User: The target is an IS3 family transposase from Bacillales.

Target sequence: MIRRKRKRYVSSLAQHVAENRLNREFTARKPNEKWVTDVTEFKLGNGKKAYLSAILDLYDGSIISYVLGHSNNNELVFKTFDLAMFTLKDGEQPLLHSDRGYQYTSHGFKRRRDGAEMIHSMSRVGKCIDNGPMESFWGTLKCEKYYLHKYQTFEALQQAIEDYIQFYNNDRYQERLNGLSPLEYRAKAA

Starting minibinder: MSTPEEVFAEARRIVARHRAFSGETLAAAVEIIKEGLRRGEDVTTIMLKLVDLMMADPRTEPNIREYFILMREFYNLLKEYAEAQARAAQ

A model of the two together, with the target as the first chain:
Amino acid sequence: MIRRKRKRYVSSLAQHVAENRLNREFTARKPNEKWVTDVTEFKLGNGKKAYLSAILDLYDGSIISYVLGHSNNNELVFKTFDLAMFTLKDGEQPLLHSDRGYQYTSHGFKRRRDGAEMIHSMSRVGKCIDNGPMESFWGTLKCEKYYLHKYQTFEALQQAIEDYIQFYNNDRYQERLNGLSPLEYRAKAA
Amino acid sequence: MSTPEEVFAEARRIVARHRAFSGETLAAAVEIIKEGLRRGEDVTTIMLKLVDLMMADPRTEPNIREYFILMREFYNLLKEYAEAQARAAQ
């Protein structure tokens, strides 16, 4: 009888496939194959904090979606996830990688992931190297924009981040992309 | 879709296909799109308002797959309009 594999095979295979793809290849061969997500913190001149959630495509380093919020809560990552999912075409099912933050393990995020039929991978405890490309983006954003000015209000920071990501995706030429910006590099994959 | 009126007509056809959500929520979604276009808001700004609206509807969580279908249809509609406007401005 073969009944034992039906349930466990499906669950074990999906989890194993997600871990293998990310652990063995931290690069993507086409757009919307592998995404990473994370949240970073900013301090405002008034002493309050702001939180930026983003999804980055490992193929070209482009920022697929982002949301700046006042609180590092579930809603922040839900909005970021939803915006990214709206951009997908039929047949596109990226592998999404995140850390084990409480937002990504929440019931609401699991429901969204299941409803979108998305494969979700989470880093193991203490493996910050799994988020290397996103950490590189955070550093670039902070060094090229955020550290150059003192942003007093949430709205001022929000505008600066919007302007920077537009520049980054469309006009920031990168050597590893053969001198192209992320979206120019992405366009050649068509 | 090259005019706001064409976008509004298509938005109404879209919502008519999605019976999982309340009629009030769907009507409000069309109004957000109409007002967003009148104000010249970009696609992301309009979509964030739609996400906030839909998250407030208790029918969204039990119907999460239809939520993504509906919102993707709105996104594609707004994106096509924005692209048409960019071409006309050349």

Model: All structures and outcomes here are computed predictions, with no experimental check behind them.

User: Binder V51, in helix 3, rests against target F86. Explain what V to I at position 51 does to binding.

Model: It greatly impairs predicted binding. The model cannot place this variant reliably on the target, perhaps because there is little room for isoleucine's extra methyl group. The starting design remains the running best.

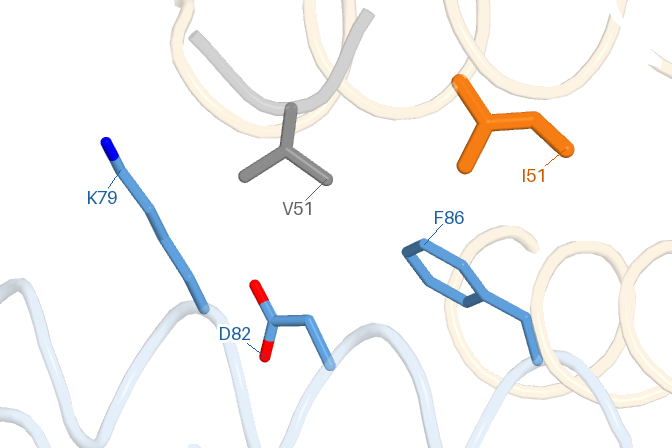
V to I at position 51, overlaid on the earlier pose, with the old side chain gray, the new one orange, and target K79, D82 and F86 blue. Dashes in these pictures mark polar contacts in a single prediction; the text goes by what most predictions agree on, which may be fewer bonds.

User: Binder I64, in helix 4, touches target R112. Will the target be bound less tightly after I to V at position 64?

Model: Yes, far less tightly in the prediction, and no dependable binding arrangement emerges. Valine is a carbon shorter and may fail to reach the nonpolar stretch of that arginine.

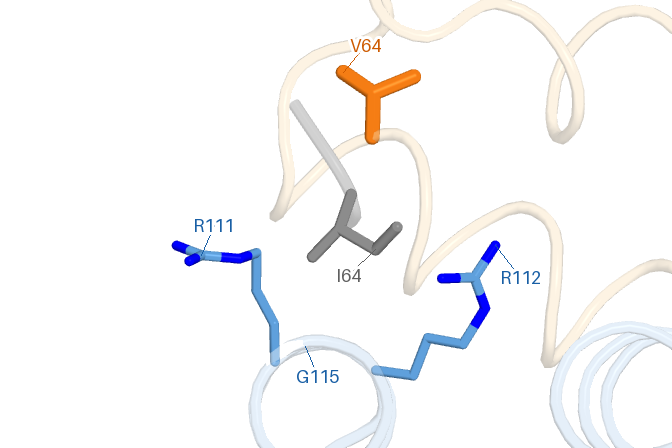
I to V at position 64, overlaid on the earlier pose beside target R111, R112 and G115.

User: Back to the valine against target F86. With V to L at position 51, is binding tightened or loosened?

Model: Greatly loosened, by the look of the prediction, with the binder's placement again uncertain. Both larger side chains fare badly, which suggests a snug space suited to valine.

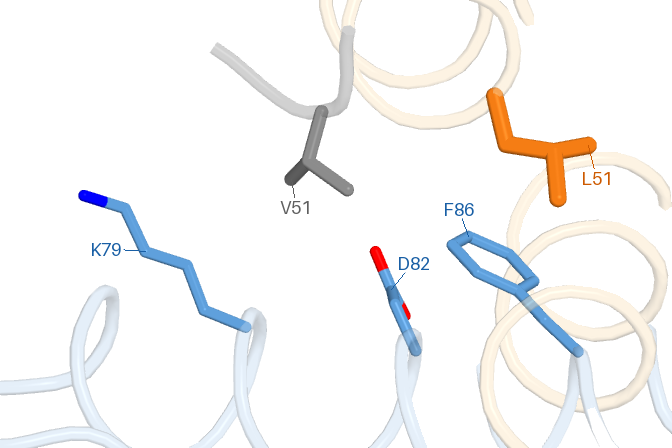
V to L at position 51, overlaid on the earlier pose beside target K79, D82 and F86.

User: Binder D42 sits in a loop near target E162, another negative charge. Briefly: D to K at position 42 and binding?

Model: The replacement is predicted to impair it severely, leaving no trustworthy pose. Swapping repulsion for attraction would ordinarily seem helpful, so the contacts do not explain this result.

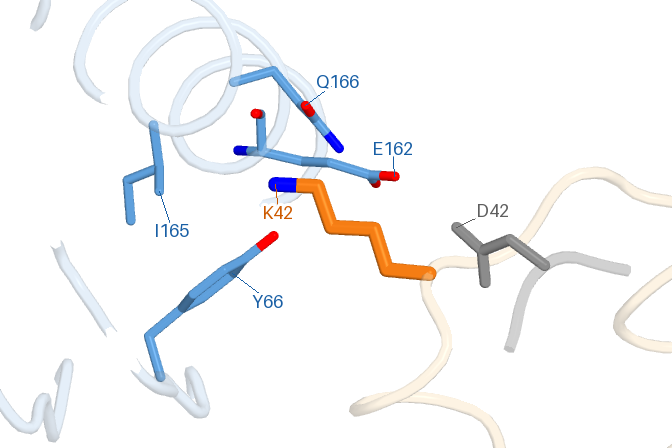
D to K at position 42, overlaid on the earlier pose beside target Y66, E162, I165 and Q166.

User: Binder Y67, in helix 4, lies against target D82 and hydrogen bonds to it. In the computational model, does Y to V at position 67 tighten or loosen the complex?

Model: It loosens the modelled complex. Valine makes no lasting target contact. Binder T44 gains contact with target L83, but binder M55 leaves target F78 and K79, and binder R65 leaves target G115. Tyrosine's reach and hydroxyl probably help seat the helix.

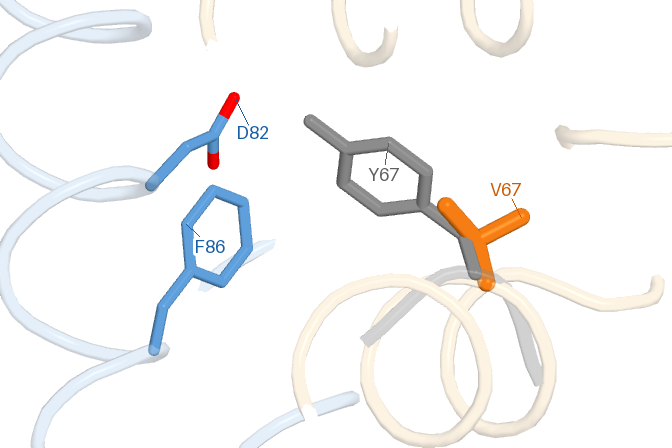
Y to V at position 67, with target D82 and F86.

User: Binder M55, in helix 3, lies against target F78 and K79. Explain what M to L at position 55 does to binding.

Model: It sharply impairs predicted binding, and the binder finds no convincing position. Leucine may be too short or the wrong shape for this space.

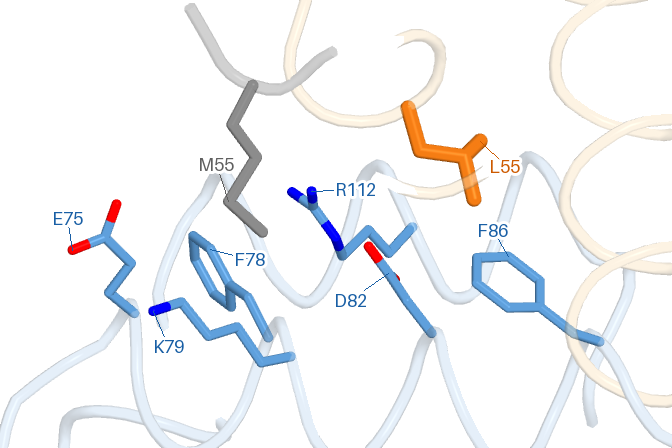
M to L at position 55, overlaid on the earlier pose near target F78, K79 and R112.

User: Take that same methionine beside target F78 and K79. Will the target be bound less tightly after M to F at position 55?

Model: No, more tightly in the prediction, and this variant becomes the running best. Phenylalanine keeps both neighbors and adds target E75 and R112, so its broad, flat ring plausibly fills the space better. Binder E61 gains a salt bridge to target R112 while losing its packing against target R111, and binder R72 lets go of target L88.

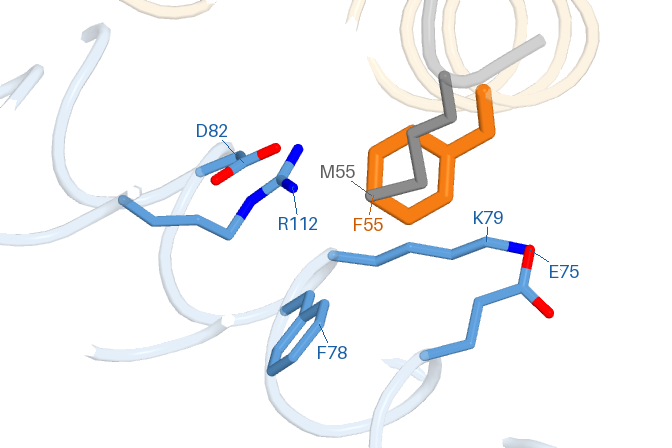
M to F at position 55, with target E75, F78, K79, D82 and R112.

User: With F55 carried forward, binder R65 in helix 4 forms a salt bridge to target E117. With R to K at position 65, is binding tightened or loosened?

Model: Seemingly neither, as modelled. Lysine touches target G115 and lacks the salt bridge, suggesting that this pairing is dispensable. The running best keeps arginine.

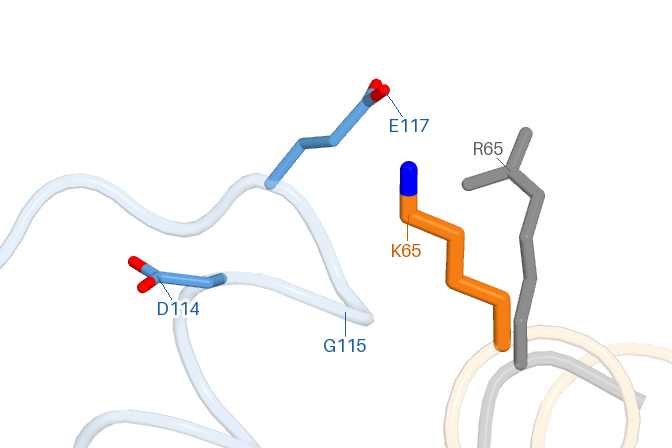
R to K at position 65, with target D114, G115 and E117.

User: Binder L48, in helix 3, only grazes target V67 and L83. Briefly: L to A at position 48 and binding?

Model: Essentially no predicted effect. Alanine still brushes target L83, and such light contact probably leaves little to lose. Leucine stays.

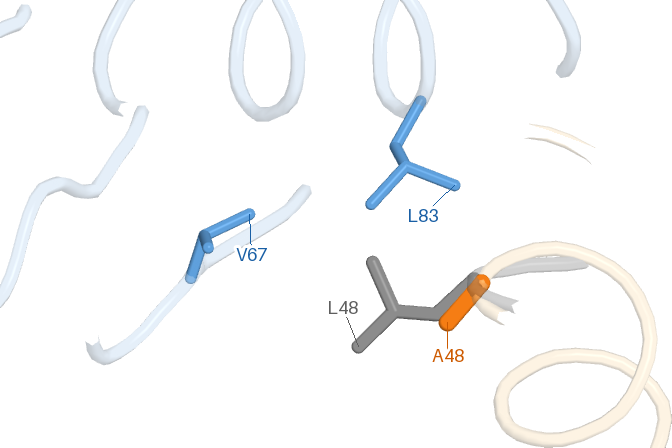
L to A at position 48, with target V67 and L83.

User: Binder Y67 now touches target F86 as well as its hydrogen bond partner, target D82. In the computational model, does Y to H at position 67 tighten or loosen the complex?

Model: It loosens the modelled complex. Histidine preserves the hydrogen bond but loses the packing against both residues, although binder R72 regains a hydrogen bond to the backbone of target L88. Together with the valine variant, this suggests that tyrosine's large ring matters.

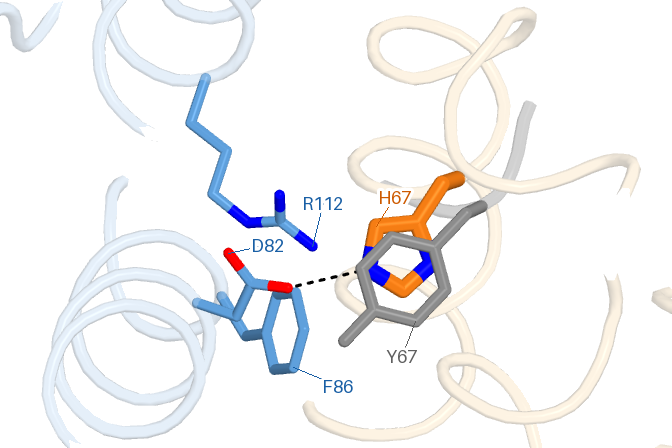
Y to H at position 67, with target D82, F86 and R112.

User: Binder R72, in helix 4, hydrogen bonds to the backbone of target M85 and leans on target F86. Explain what R to L at position 72 does to binding.

Model: It impairs predicted binding. Leucine still meets target F86, but its side chain cannot donate a hydrogen bond, which likely accounts for some of the loss. The salt bridge from binder R65 to target E117 also disappears.

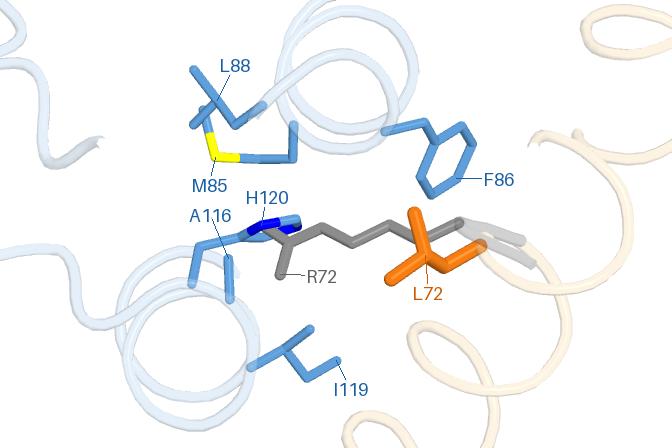
R to L at position 72, with target M85, F86 and L88.

User: In the running best, binder D42 has no persistent target contact. Will the target be bound less tightly after D to E at position 42?

Model: No, about equally tightly in the prediction. Glutamate just skims target E162 and Q166, and keeping the charge at this peripheral spot probably changes little. Aspartate stays.

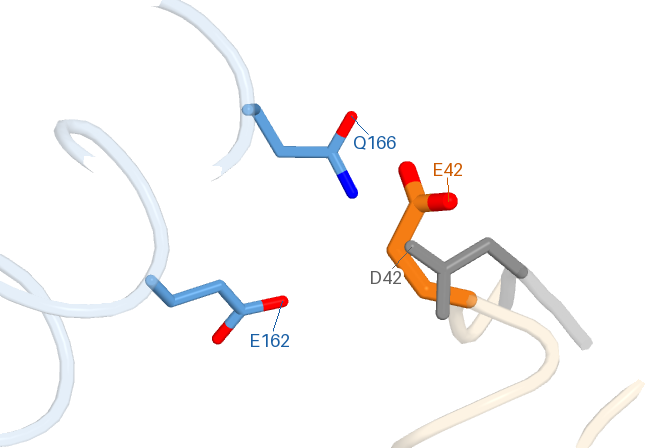
D to E at position 42, with target E162 and Q166.

User: Binder E61, in a loop, forms salt bridges to target R111 and R112. With E to H at position 61, is binding tightened or loosened?

Model: Seemingly neither, according to the model. Histidine rests against target R111 and hydrogen bonds to it, while binder L48 gains contact with target K79. These may offset the lost salt bridges. The running best keeps glutamate.

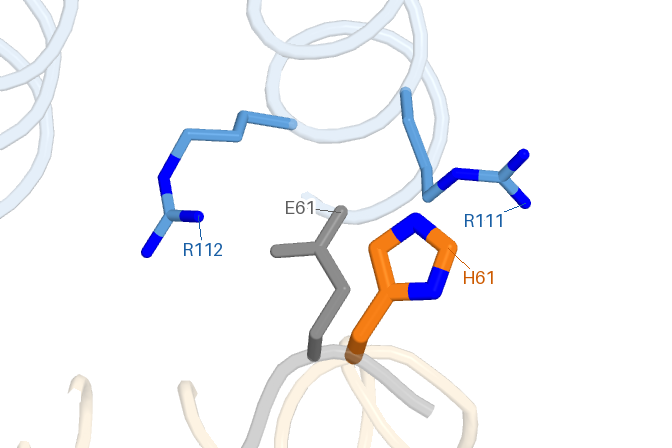
E to H at position 61, with target R111 and R112.

User: Binder I64 still sits against target R112. Briefly: I to M at position 64 and binding?

Model: It improves predicted binding, so M64 joins F55 in the running best. Methionine reaches both target R111 and R112. Given valine's poor showing, length seems useful for lying along these arginines. Elsewhere, binder L48 settles against target K79 and L83, while binder V51 loses target K79 and binder F55 loses target E75 and F78.

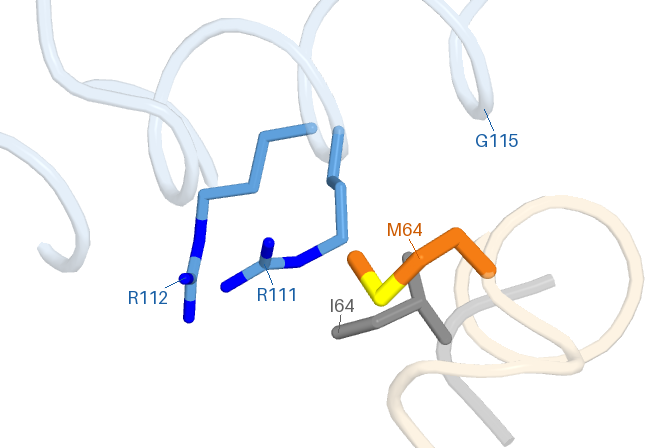
I to M at position 64, with target R111, R112 and G115.

User: Binder P62, in a loop, makes no stable contact with the target. In the computational model, does P to K at position 62 tighten or loosen the complex?

Model: It tightens the modelled complex, and this variant becomes the running best. Lysine makes no stable contact either, and binder D52 now lies near the similarly charged target E75, so the contacts do not explain the gain. Removing proline's constraint might let the loop adjust.

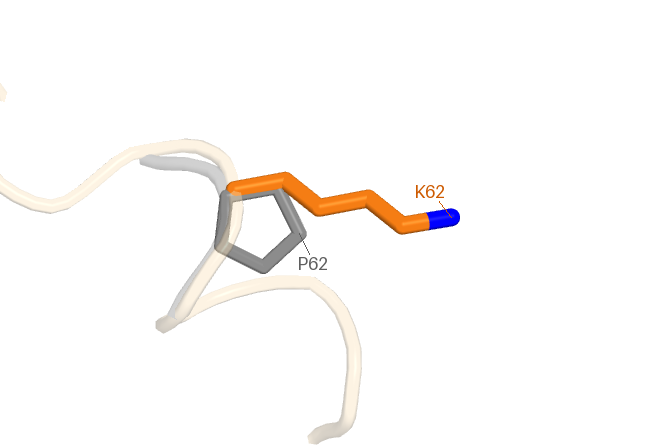
P to K at position 62, with no target residue close enough to be drawn.

User: Which design is best overall, and what does this target want from a binder?

Model: The best design combines M to F at position 55, I to M at position 64 and P to K at position 62. It ranks far above the start, with a confidently predicted interface.

Its sequence: MSTPEEVFAEARRIVARHRAFSGETLAAAVEIIKEGLRRGEDVTTIMLKLVDLMFADPRTEKNMREYFILMREFYNLLKEYAEAQARAAQ

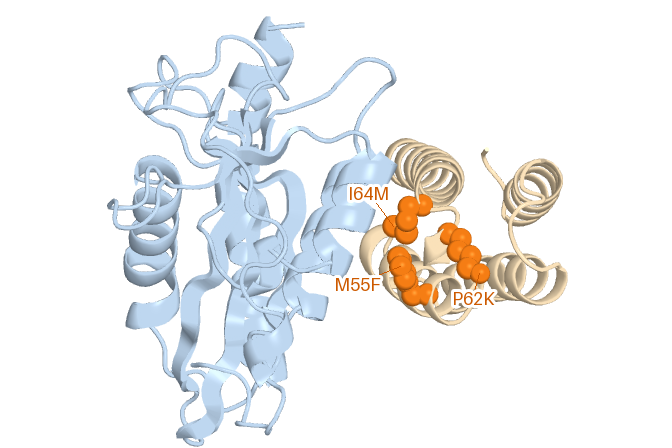
The whole final complex, with the target pale blue, the binder pale orange and the side chains that differ from the start as orange spheres.

The predictions favor a nonpolar surface on binder helices 3 and 4 that surrounds target F86, drawing on binder M47, V51, Y67, F68, M71 and Y75. Of these, only V51 and Y67 are varied, so the others' roles are inferred from contacts. Position 51 does best with compact valine, and position 67 with tyrosine, which combines ring packing with a hydrogen bond to target D82. Around target R111 and R112, the favored binder side chains are an aromatic ring at 55 and a long, flexible nonpolar chain at 64. Binder position 72 prefers arginine, which can bond to the target backbone, and the loop does better with lysine than proline at 62.

Binder positions 48, 61 and 65 tolerate the replacements tried, and 42 accepts either acidic residue. The predictions argue against enlarging 51, shortening 64, shrinking 67, placing leucine at 55 or 72, or putting lysine at 42.